Replacements in a minibinder against a Chloroflexota F5/8 type C domain

The surface covered by the binder was a stretch of exposed beta strands and neighbouring loops on an F5/8 type C domain-containing protein from a Chloroflexota bacterium. It mixed nonpolar side chains with charged ones and offered backbone for strand pairing. All structures and changes in binding described here came from a computational model, and none was measured.

Target sequence: MSAMRKRRLDQPKTAGEASALDLTRLATVAYSSEDPAHPVEHLVDGSAGPGGSRWAAAQPDTVEHIVVEFDRPQSVTRLAYEVEETERERTQEVHVEVSNDGGKTYRRVLVQEYTFSPGGATFQREDVRLEARDISHLRLTIVPNKHGSGVATLTSLRLYS

Starting binder: MYRYLNRPREVEIDGRRYPYEAYVFDSEREAERFLREVRRRHRHRYRIDILYGDYFPGYYYYGDYEPFDPRPGDIYVIIAIL

Predicted complex (target, then binder):
């Protein structure tokens, strides 16, 4: 049973708040590789936080790509992703790019570098607000070993409109 | 070229607080040249965010929002030394 919706009359109606995109319904998620024990479905299965399920690349020290291919052009106003690394000291770099033209050209949106250390920083949580309008594709490029070595991973990816 | 955007503030990373600095550049070449020096000085003890201003009217600092008022082509670099 949904809670009753209410609004103060002296408050203007707010434009729609960002809502989570159901990627299983709205897109195809393409991937460059996956470990069969940690498939790309784990990225969008709703798990979050330390100990959550993960996508992992098939081989260590490979640059990987995850591409969200929207069925129809989509606006994205919030991007969230998480990474957990508890066993290796390494720097993972995540690039985010978008396309308005069916994946023919991409423009750079964001790059984040994060260094993990056992006993130190072991969990990366990103939650960024952006304005990407009418995109056909969102591409993550993951460099697992900007420093150190290891397997590219993500434990969650969420996009909001 | 670049300009220093903010006075140093703290960010919280994995339960710890670190100072960070923010800069804005009008070219990728200058941003990358600056970042090569940062990486050299601090080796692997950093967190770096590169935000392309065409997609970011501002930045959320762990729940707080700071408007950038970007010009076309601005590139924001945010650095925390761990």
């Amino acid at each position: 049973m949904s809670a009753m919706r209410k609004r103060r009359l002296d408050q203007p109606k707010t434009a729609g708040e960002a809502s989570a995109l159901d990627l299983t319904r709205l897109a195809t998620v393409a991937y460059s590789s996956e470990d069969p024990a940690h498939p790309v479905e784990h990225l969008v299965d709703g798990s979050a936080g330390p100990g959550g399920s993960r996508w992992a690349a098939a081989q260590p020290d490979t640059v990987e790509h995850i591409v969200v291919e929207f069925d129809r052009p989509q606006s994205v106003t919030r991007l969230a992703y998480e990474v957990e690394e508890t066993e290796r000291e390494r720097t993972q770099e995540v690039h985010v790019e978008v396309s308005n033209d069916g994946g023919k050209t991409y423009r750079r949106v964001l790059v984040q570098e994060y260094t993990f250390s056992p006993g130190g920083a072991t969990f990366q949580r990103e939650d960024v607000r952006l304005e990407a309008r009418d995109i056909s594709h969102l591409r993550l490029t993951i460099v697992p070993n900007k420093h150190g070595s290891g397997v590219a991973t993500l434990t969650s990816l969420r996009l909001y409109s | 070229m670049y300009r220093y955007l903010n006075r140093p503030r703290e960010v919280e990373i994995d339960g710890r607080r670190y100072p960070y600095e923010a800069y804005v550049f009008d070219s990728e070449r200058e941003a990358e040249r600056f970042l090569r020096e940062v990486r050299r000085r601090h080796r692997h003890r950093y967190r770096i965010d590169i935000l392309y201003g065409d997609y970011f009217p501002g930045y959320y600092y762990y729940g707080d929002y700071e408007p950038f008022d970007p010009r076309p082509g601005d590139i924001y670099v945010i650095i925390a030394i761990l």

The binder had 82 residues, and every residue named here with a higher number belongs to the target. The binder's fourth strand, including Y46 through Y52, paired with the target strand running from V109 to T115. The loop that followed lay against the target around V128 to A132, and the binder's first helix supplied salt bridges to R108 and E113. Each trial made replacements in the best design so far, called the template, which at first was the starting binder.

Trial 1 made D49F/F56S/L82S, and predicted binding strength was far lower than for the template. The model could not place the variant reliably. Binder D49 and L82 had only grazed the target, whereas loop residue F56 had rested against target V109, L110, V128, R129 and L130. Exchanging that ring for a small polar serine was the likeliest cause, though it was not tested alone.

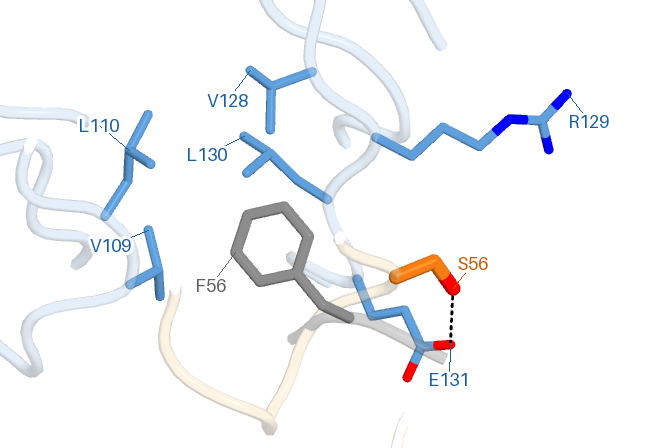
F56S near target V109, L110 and V128 to E131, with the old side chain gray, the new one orange and target residues blue. In every panel, a dashed line is a polar contact in that particular model; the text counts only contacts that most of the models share.

Trial 2 made H44S/D49Q/I50W/Y55R, and the variant was predicted to bind much more weakly. No dependable complex emerged. Binder H44 had hydrogen-bonded to target E89 and H147, I50 had paired with V111, and Y55 had lain against V98, V109 and A132. A bulky tryptophan in the paired strand or a charge on that nonpolar patch could each have been disruptive.

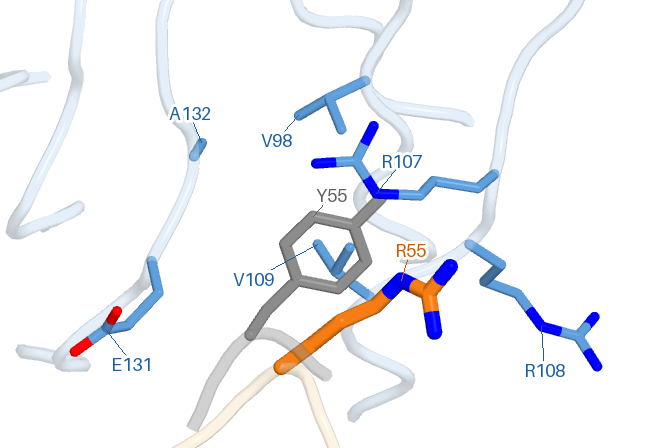
Y55R beside target V98, R107 to V109, E131 and A132.

With D14M/D54Y in trial 3, the computed affinity fell sharply, and the binding mode became uncertain. Binder loop residue D14 had touched target A121 and hydrogen-bonded to the backbone of T122, a bond that methionine's side chain is poorly suited to make. D54 had only brushed E131. These modest contacts did not readily explain so large a loss.

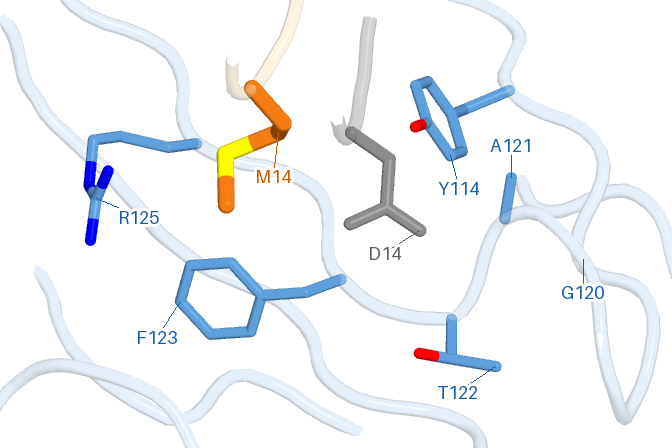
D14M near target Y114 and G120 to F123, with the variant laid onto the earlier design's pose.

By the model's reckoning, the I50F/L51M variant of trial 4 was a far weaker binder than the template. In the paired strand, F50 kept the backbone bonding and side-chain contact with target V111, and M51 settled against L110. Binder Y55, however, lost touch with A132. The larger side chains may have disturbed the fit, but the contacts accounted for little of the drop.

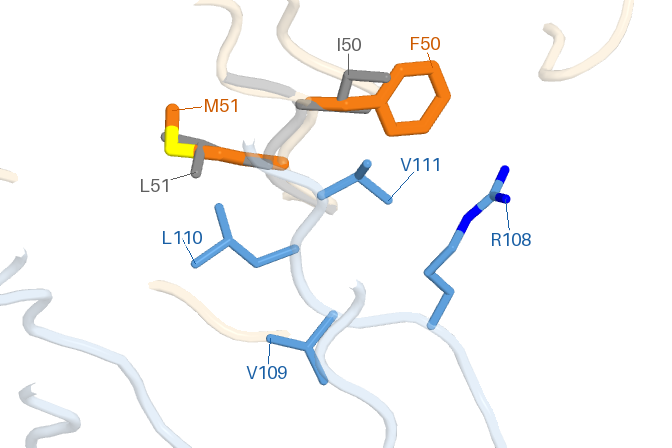
I50F/L51M against target R108 to V111.

Carrying L51M/Y52S/L82E in trial 5, the modelled complex appeared much less stable. M51 again reached target L110, and E82 made no lasting contact. S52 kept the backbone pairing with V109 but lost the tyrosine's hydrogen bond and packing with R108. The binder moved on the surface, and its Y46 let go of E113 while H44 lost its bond to E89. Backbone pairing alone seemed insufficient to hold the original arrangement.

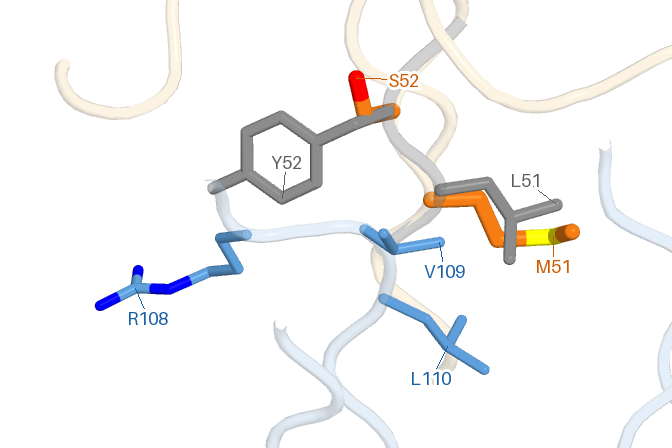
Y52S and L51M beside target R108, V109 and L110.

According to the prediction, the R47Y/Y55R variant of trial 6 bound far worse than the template. Its position on the target was unresolved. Binder strand residue R47 had lain against target Y114 and formed a salt bridge with E126, which tyrosine cannot do. Y55R, shared with trial 2, again put a positive charge at a nonpolar patch near target arginines, making it a reasonable suspect.

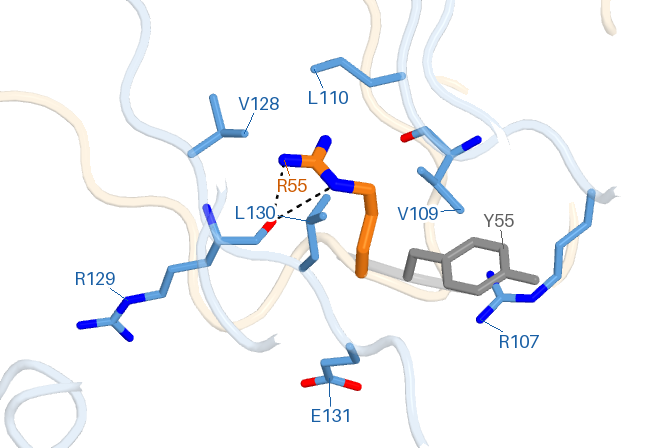
Y55R near target R107, V109, L110 and V128 to E131.

Trial 7 made D14H/E28I/F56A/Y60H, and predicted binding strength dropped far below the template's. H14 met target F123 in place of A121 and T122, I28 gave up the helix's salt bridge to R108, and H60 only skimmed R129. A56 kept none of the phenylalanine's contacts, and neighbouring Y55 lost V98 and its backbone bonding with E131. This suggested that the F56 ring helped seat the whole loop.

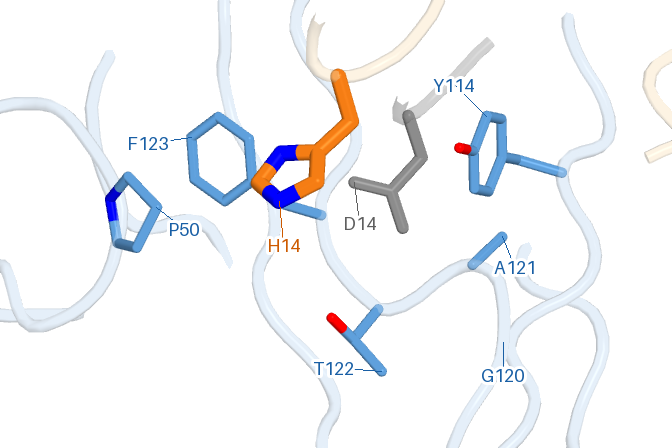
D14H near target Y114 and G120 to F123.

Trial 8 made R39I/L51I/F56L, and the variant was expected to bind much more weakly. The model found no convincing placement. Binder R39 had formed a salt bridge from the helix to target E113, despite lying near the like-charged K146, while L51 had made little contact. Leucine kept position 56 nonpolar but may have covered too little surface, although the missing salt bridge was also a plausible cause.

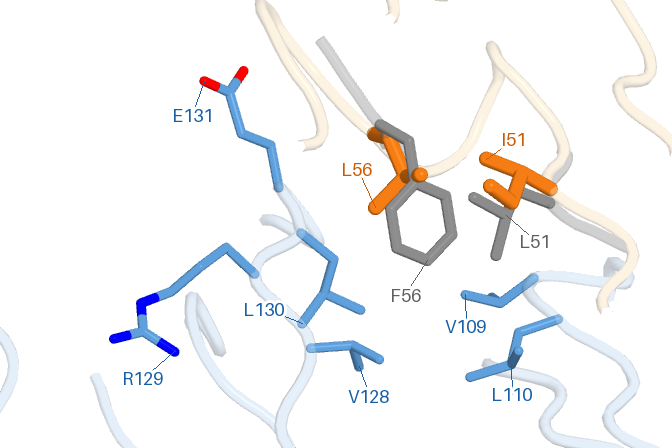
F56L and L51I near target V109, L110 and V128 to E131, with the variant laid onto the earlier design's pose.

With D49Q/Y55F in trial 9, the computed affinity rose. Where aspartate had hardly engaged the target, the longer, neutral Q49 hydrogen-bonded to Q112 and lay against it. F55 kept the tyrosine's contacts with V98, V109, A132 and the E131 backbone, and added R107 and R108, perhaps because the ring sat better without its hydroxyl. Binder Y46 gained a backbone bond to T115, while H44 lost its bond to E89. Either replacement could have supplied the gain, and both entered the template.

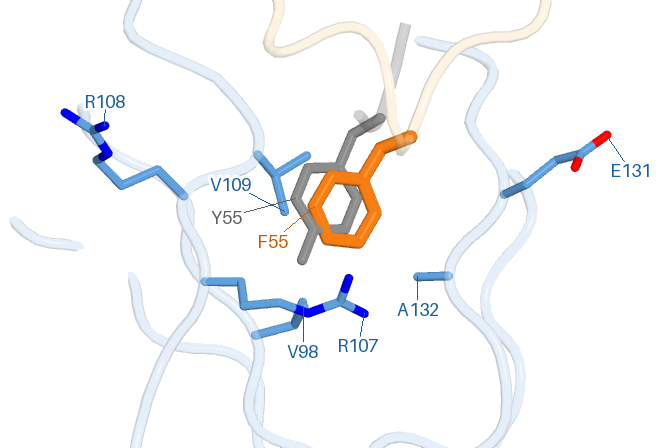
Y55F against target V98, R107 to V109, E131 and A132.

By the model's reckoning, the D14E/I50K/Y52G/F55L variant of trial 10 was a far weaker binder than the new template. It could not be positioned with any certainty. D14 had been only marginally involved, but the other replacements put a charge opposite target V111, removed the ring covering R108 to L110, and shrank the side chain facing V98 and A132. Glycine probably also made the paired strand less stable.

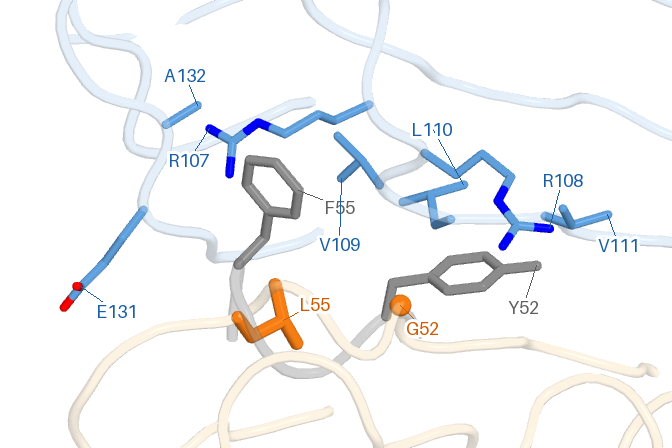
F55L and Y52G near target R107 to V111, E131 and A132, with the variant laid onto the earlier design's pose.

Carrying R45N/Q49R/L51Y/Y65S in trial 11, the modelled complex appeared less stable. R49 kept the bond to target Q112 and added contact with V128 and a salt bridge to E126. Y51 reached L110 and the R129 backbone, while N45 and S65 stayed clear of the target. The binder was displaced, however, with H44 leaving H147 and Y52 trading side-chain contact with V109 for V111. The new contacts apparently did not make up for the disturbance.

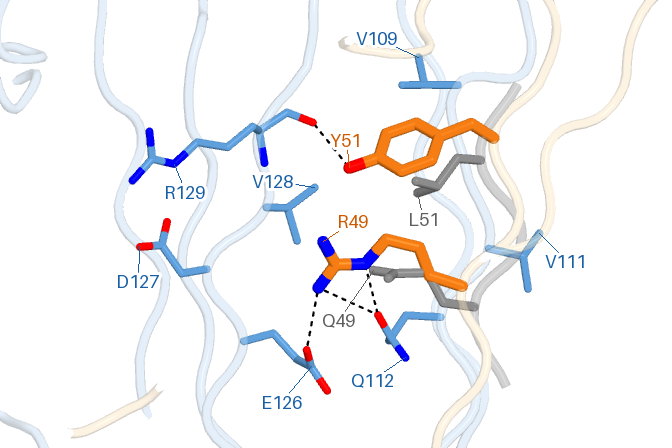
Q49R and L51Y among target V109, V111, Q112 and E126 to R129.

According to the prediction, the P57H/Y65S/E66Y/L82N variant of trial 12 bound far worse. H57 added a hydrogen bond to target E131, and S65 and Y66 lay outside the interface. At the binder's C terminus, N82 exchanged leucine's contact with Y114 for a bond to the T115 backbone. Binder Y46 lost its backbone pairing with T115, and Y60 left R129. Weakened pairing or a looser loop without proline may have outweighed the added bonds.

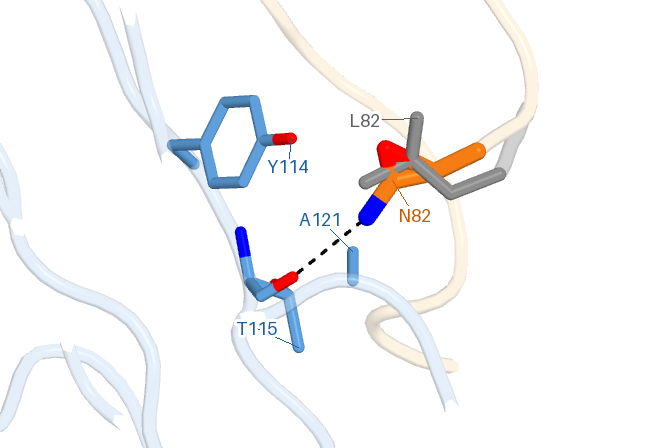
L82N near target Y114, T115 and A121.

Trial 13 made Y46F/F55K/F56H, and predicted binding strength was far below the template's. Lacking a hydroxyl, F46 lost the hydrogen bonds to target E113 and H147, though it still paired with T115. K55 and H56 merely brushed E131, leaving the nonpolar patch that both phenylalanines had covered, and the binder changed position. Both ends of the paired strand seemed to have lost their support.

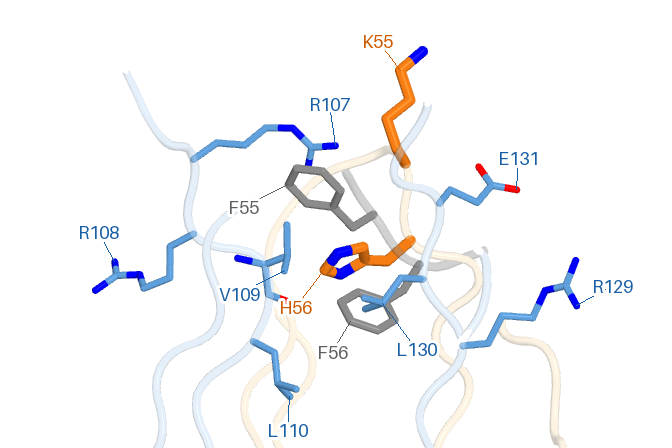
F55K/F56H near target R107 to L110 and R129 to E131.

Trial 14 made D14N/F68I/P70I/A80V, and the variant was predicted to bind more tightly. D14 had by now only skirted target G120 to F123, whereas N14, whose amide can donate a hydrogen bond, bonded to the F123 backbone. Positions 68, 70 and 80 had no lasting target contact before or after, so any effect of theirs was probably on the binder's own fold. Binder H44 came against E89, while I13 left Y114 and Y60 left R129. All four replacements entered the template, their separate effects unknown.

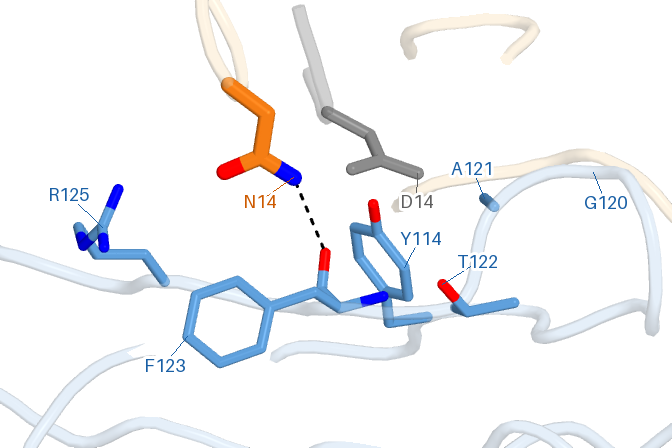
D14N beside target Y114 and G120 to F123.

With I48T/I50L/Y61R/L82Q in trial 15, the computed affinity fell steeply. T48 and L50 preserved backbone pairing with target E113 and V111 but lost the isoleucines' side-chain contacts. Q82 no longer rested on Y114, and R61 stayed off the target. Binder R39 gained a salt bridge to E93 and Y52 a bond to R108, while H44 left E89 and Y46 left T91. Poorer side-chain fit along the strand was a likely contributor.

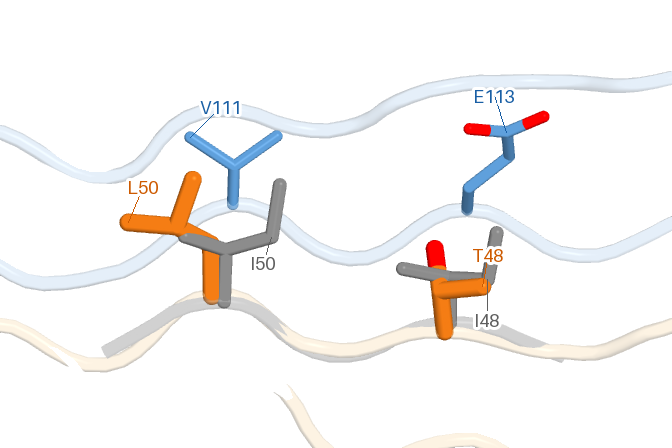
I48T/I50L opposite target E113 and V111.

By the model's reckoning, the R45V/Q49E variant of trial 16 was about as good a binder as the template. V45 made a backbone bond to target T115, which arginine had scarcely reached. E49 kept glutamine's hydrogen bond and contact with Q112 but brought a negative charge near E126. These effects may have cancelled, along with scattered gains and losses elsewhere, and the template was kept.

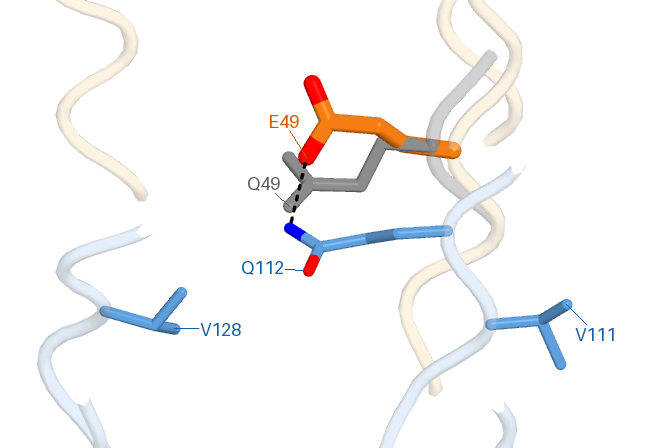
Q49E near target V111, Q112 and V128.

Carrying I48N/I50V in trial 17, the modelled complex appeared far less stable, and no trustworthy arrangement was found. Both isoleucines had paired with the target strand and leaned against it, at E113 and V111. Asparagine is polar and favors strands less, while valine offers less surface. As in trial 15, the two positions changed together, so their contributions could not be separated.

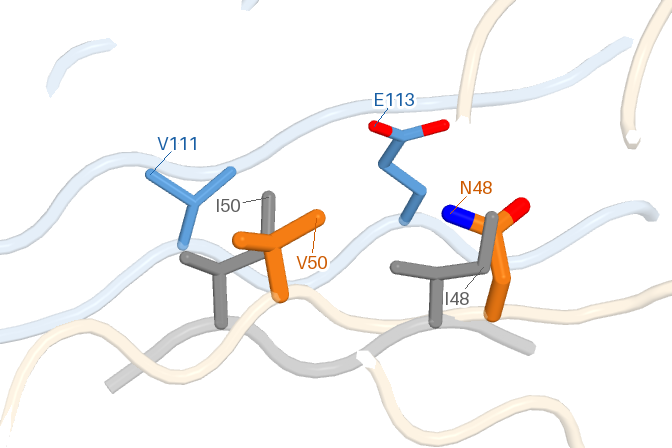
I50V and I48N opposite target V111 and E113, with the variant laid onto the earlier design's pose.

According to the prediction, the E28A/R43K/R47Y variant of trial 18 bound better than the template. A28 gave up the salt bridge to target R108, while loop residue K43 reached H147, which arginine had not. Y47 kept contact with Y114 and replaced the salt bridge to E126 with a hydrogen bond and packing, although binder I48 lost side-chain contact with E113. Neither salt bridge was evidently essential here, which strengthened the suspicion that Y55R had caused the loss in trial 6. All three replacements were kept.

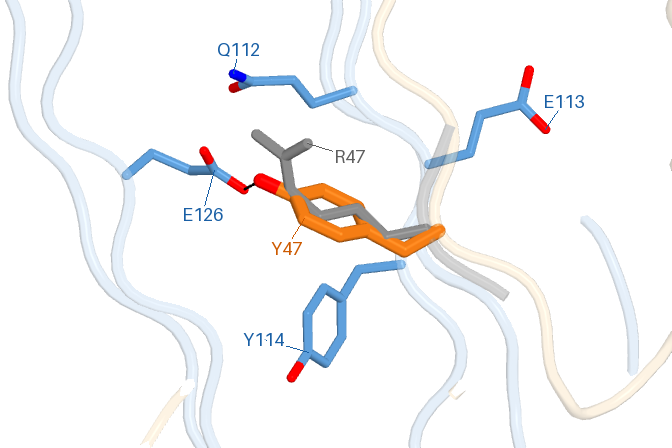
R47Y beside target Q112, E113, Y114 and E126.

That variant was the best overall, with a confidently modelled interface and far stronger predicted binding than the start. It carried D14N/E28A/R43K/R47Y/D49Q/Y55F/F68I/P70I/A80V.

Final binder: MYRYLNRPREVEINGRRYPYEAYVFDSAREAERFLREVRRRHKHRYYIQILYGDFFPGYYYYGDYEPIDIRPGDIYVIIVIL

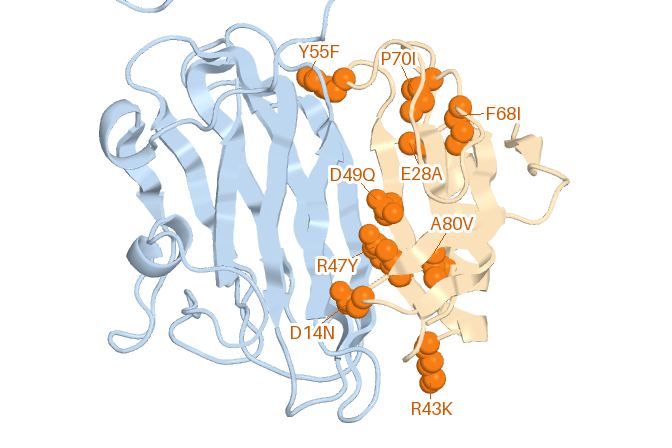
The whole final complex, with the target pale blue, the binder pale orange and side chains that differ from the start shown as orange spheres.

Every trial combined replacements, so the preferences at single positions remained inferences. Above all, the predictions favored a binder strand paired with target V109 to T115 and supported at both ends. At one end, Y46 offered a hydroxyl to E113 and H147, with R39 nearby bridging to E113. At the other, Y52 covered R108 to L110, and F55 and F56 spread nonpolar rings over V98, V109, L110, V128, L130 and A132. Between them, the favored designs kept isoleucine at 48 and 50, with tyrosine at 47 facing Y114 and E126 and a side chain at 49, such as glutamine, able to hydrogen-bond to Q112. At the margins they had asparagine at 14 for the F123 backbone and leucine at 82 against Y114.

The predictions disfavored variants with charged or smaller side chains at 55, any tested substitute for F56, small residues at 52, or either larger or smaller residues at 50. Extra hydrogen bonds and salt bridges did not rescue designs in which the strand pairing or the aromatic contacts had been disturbed.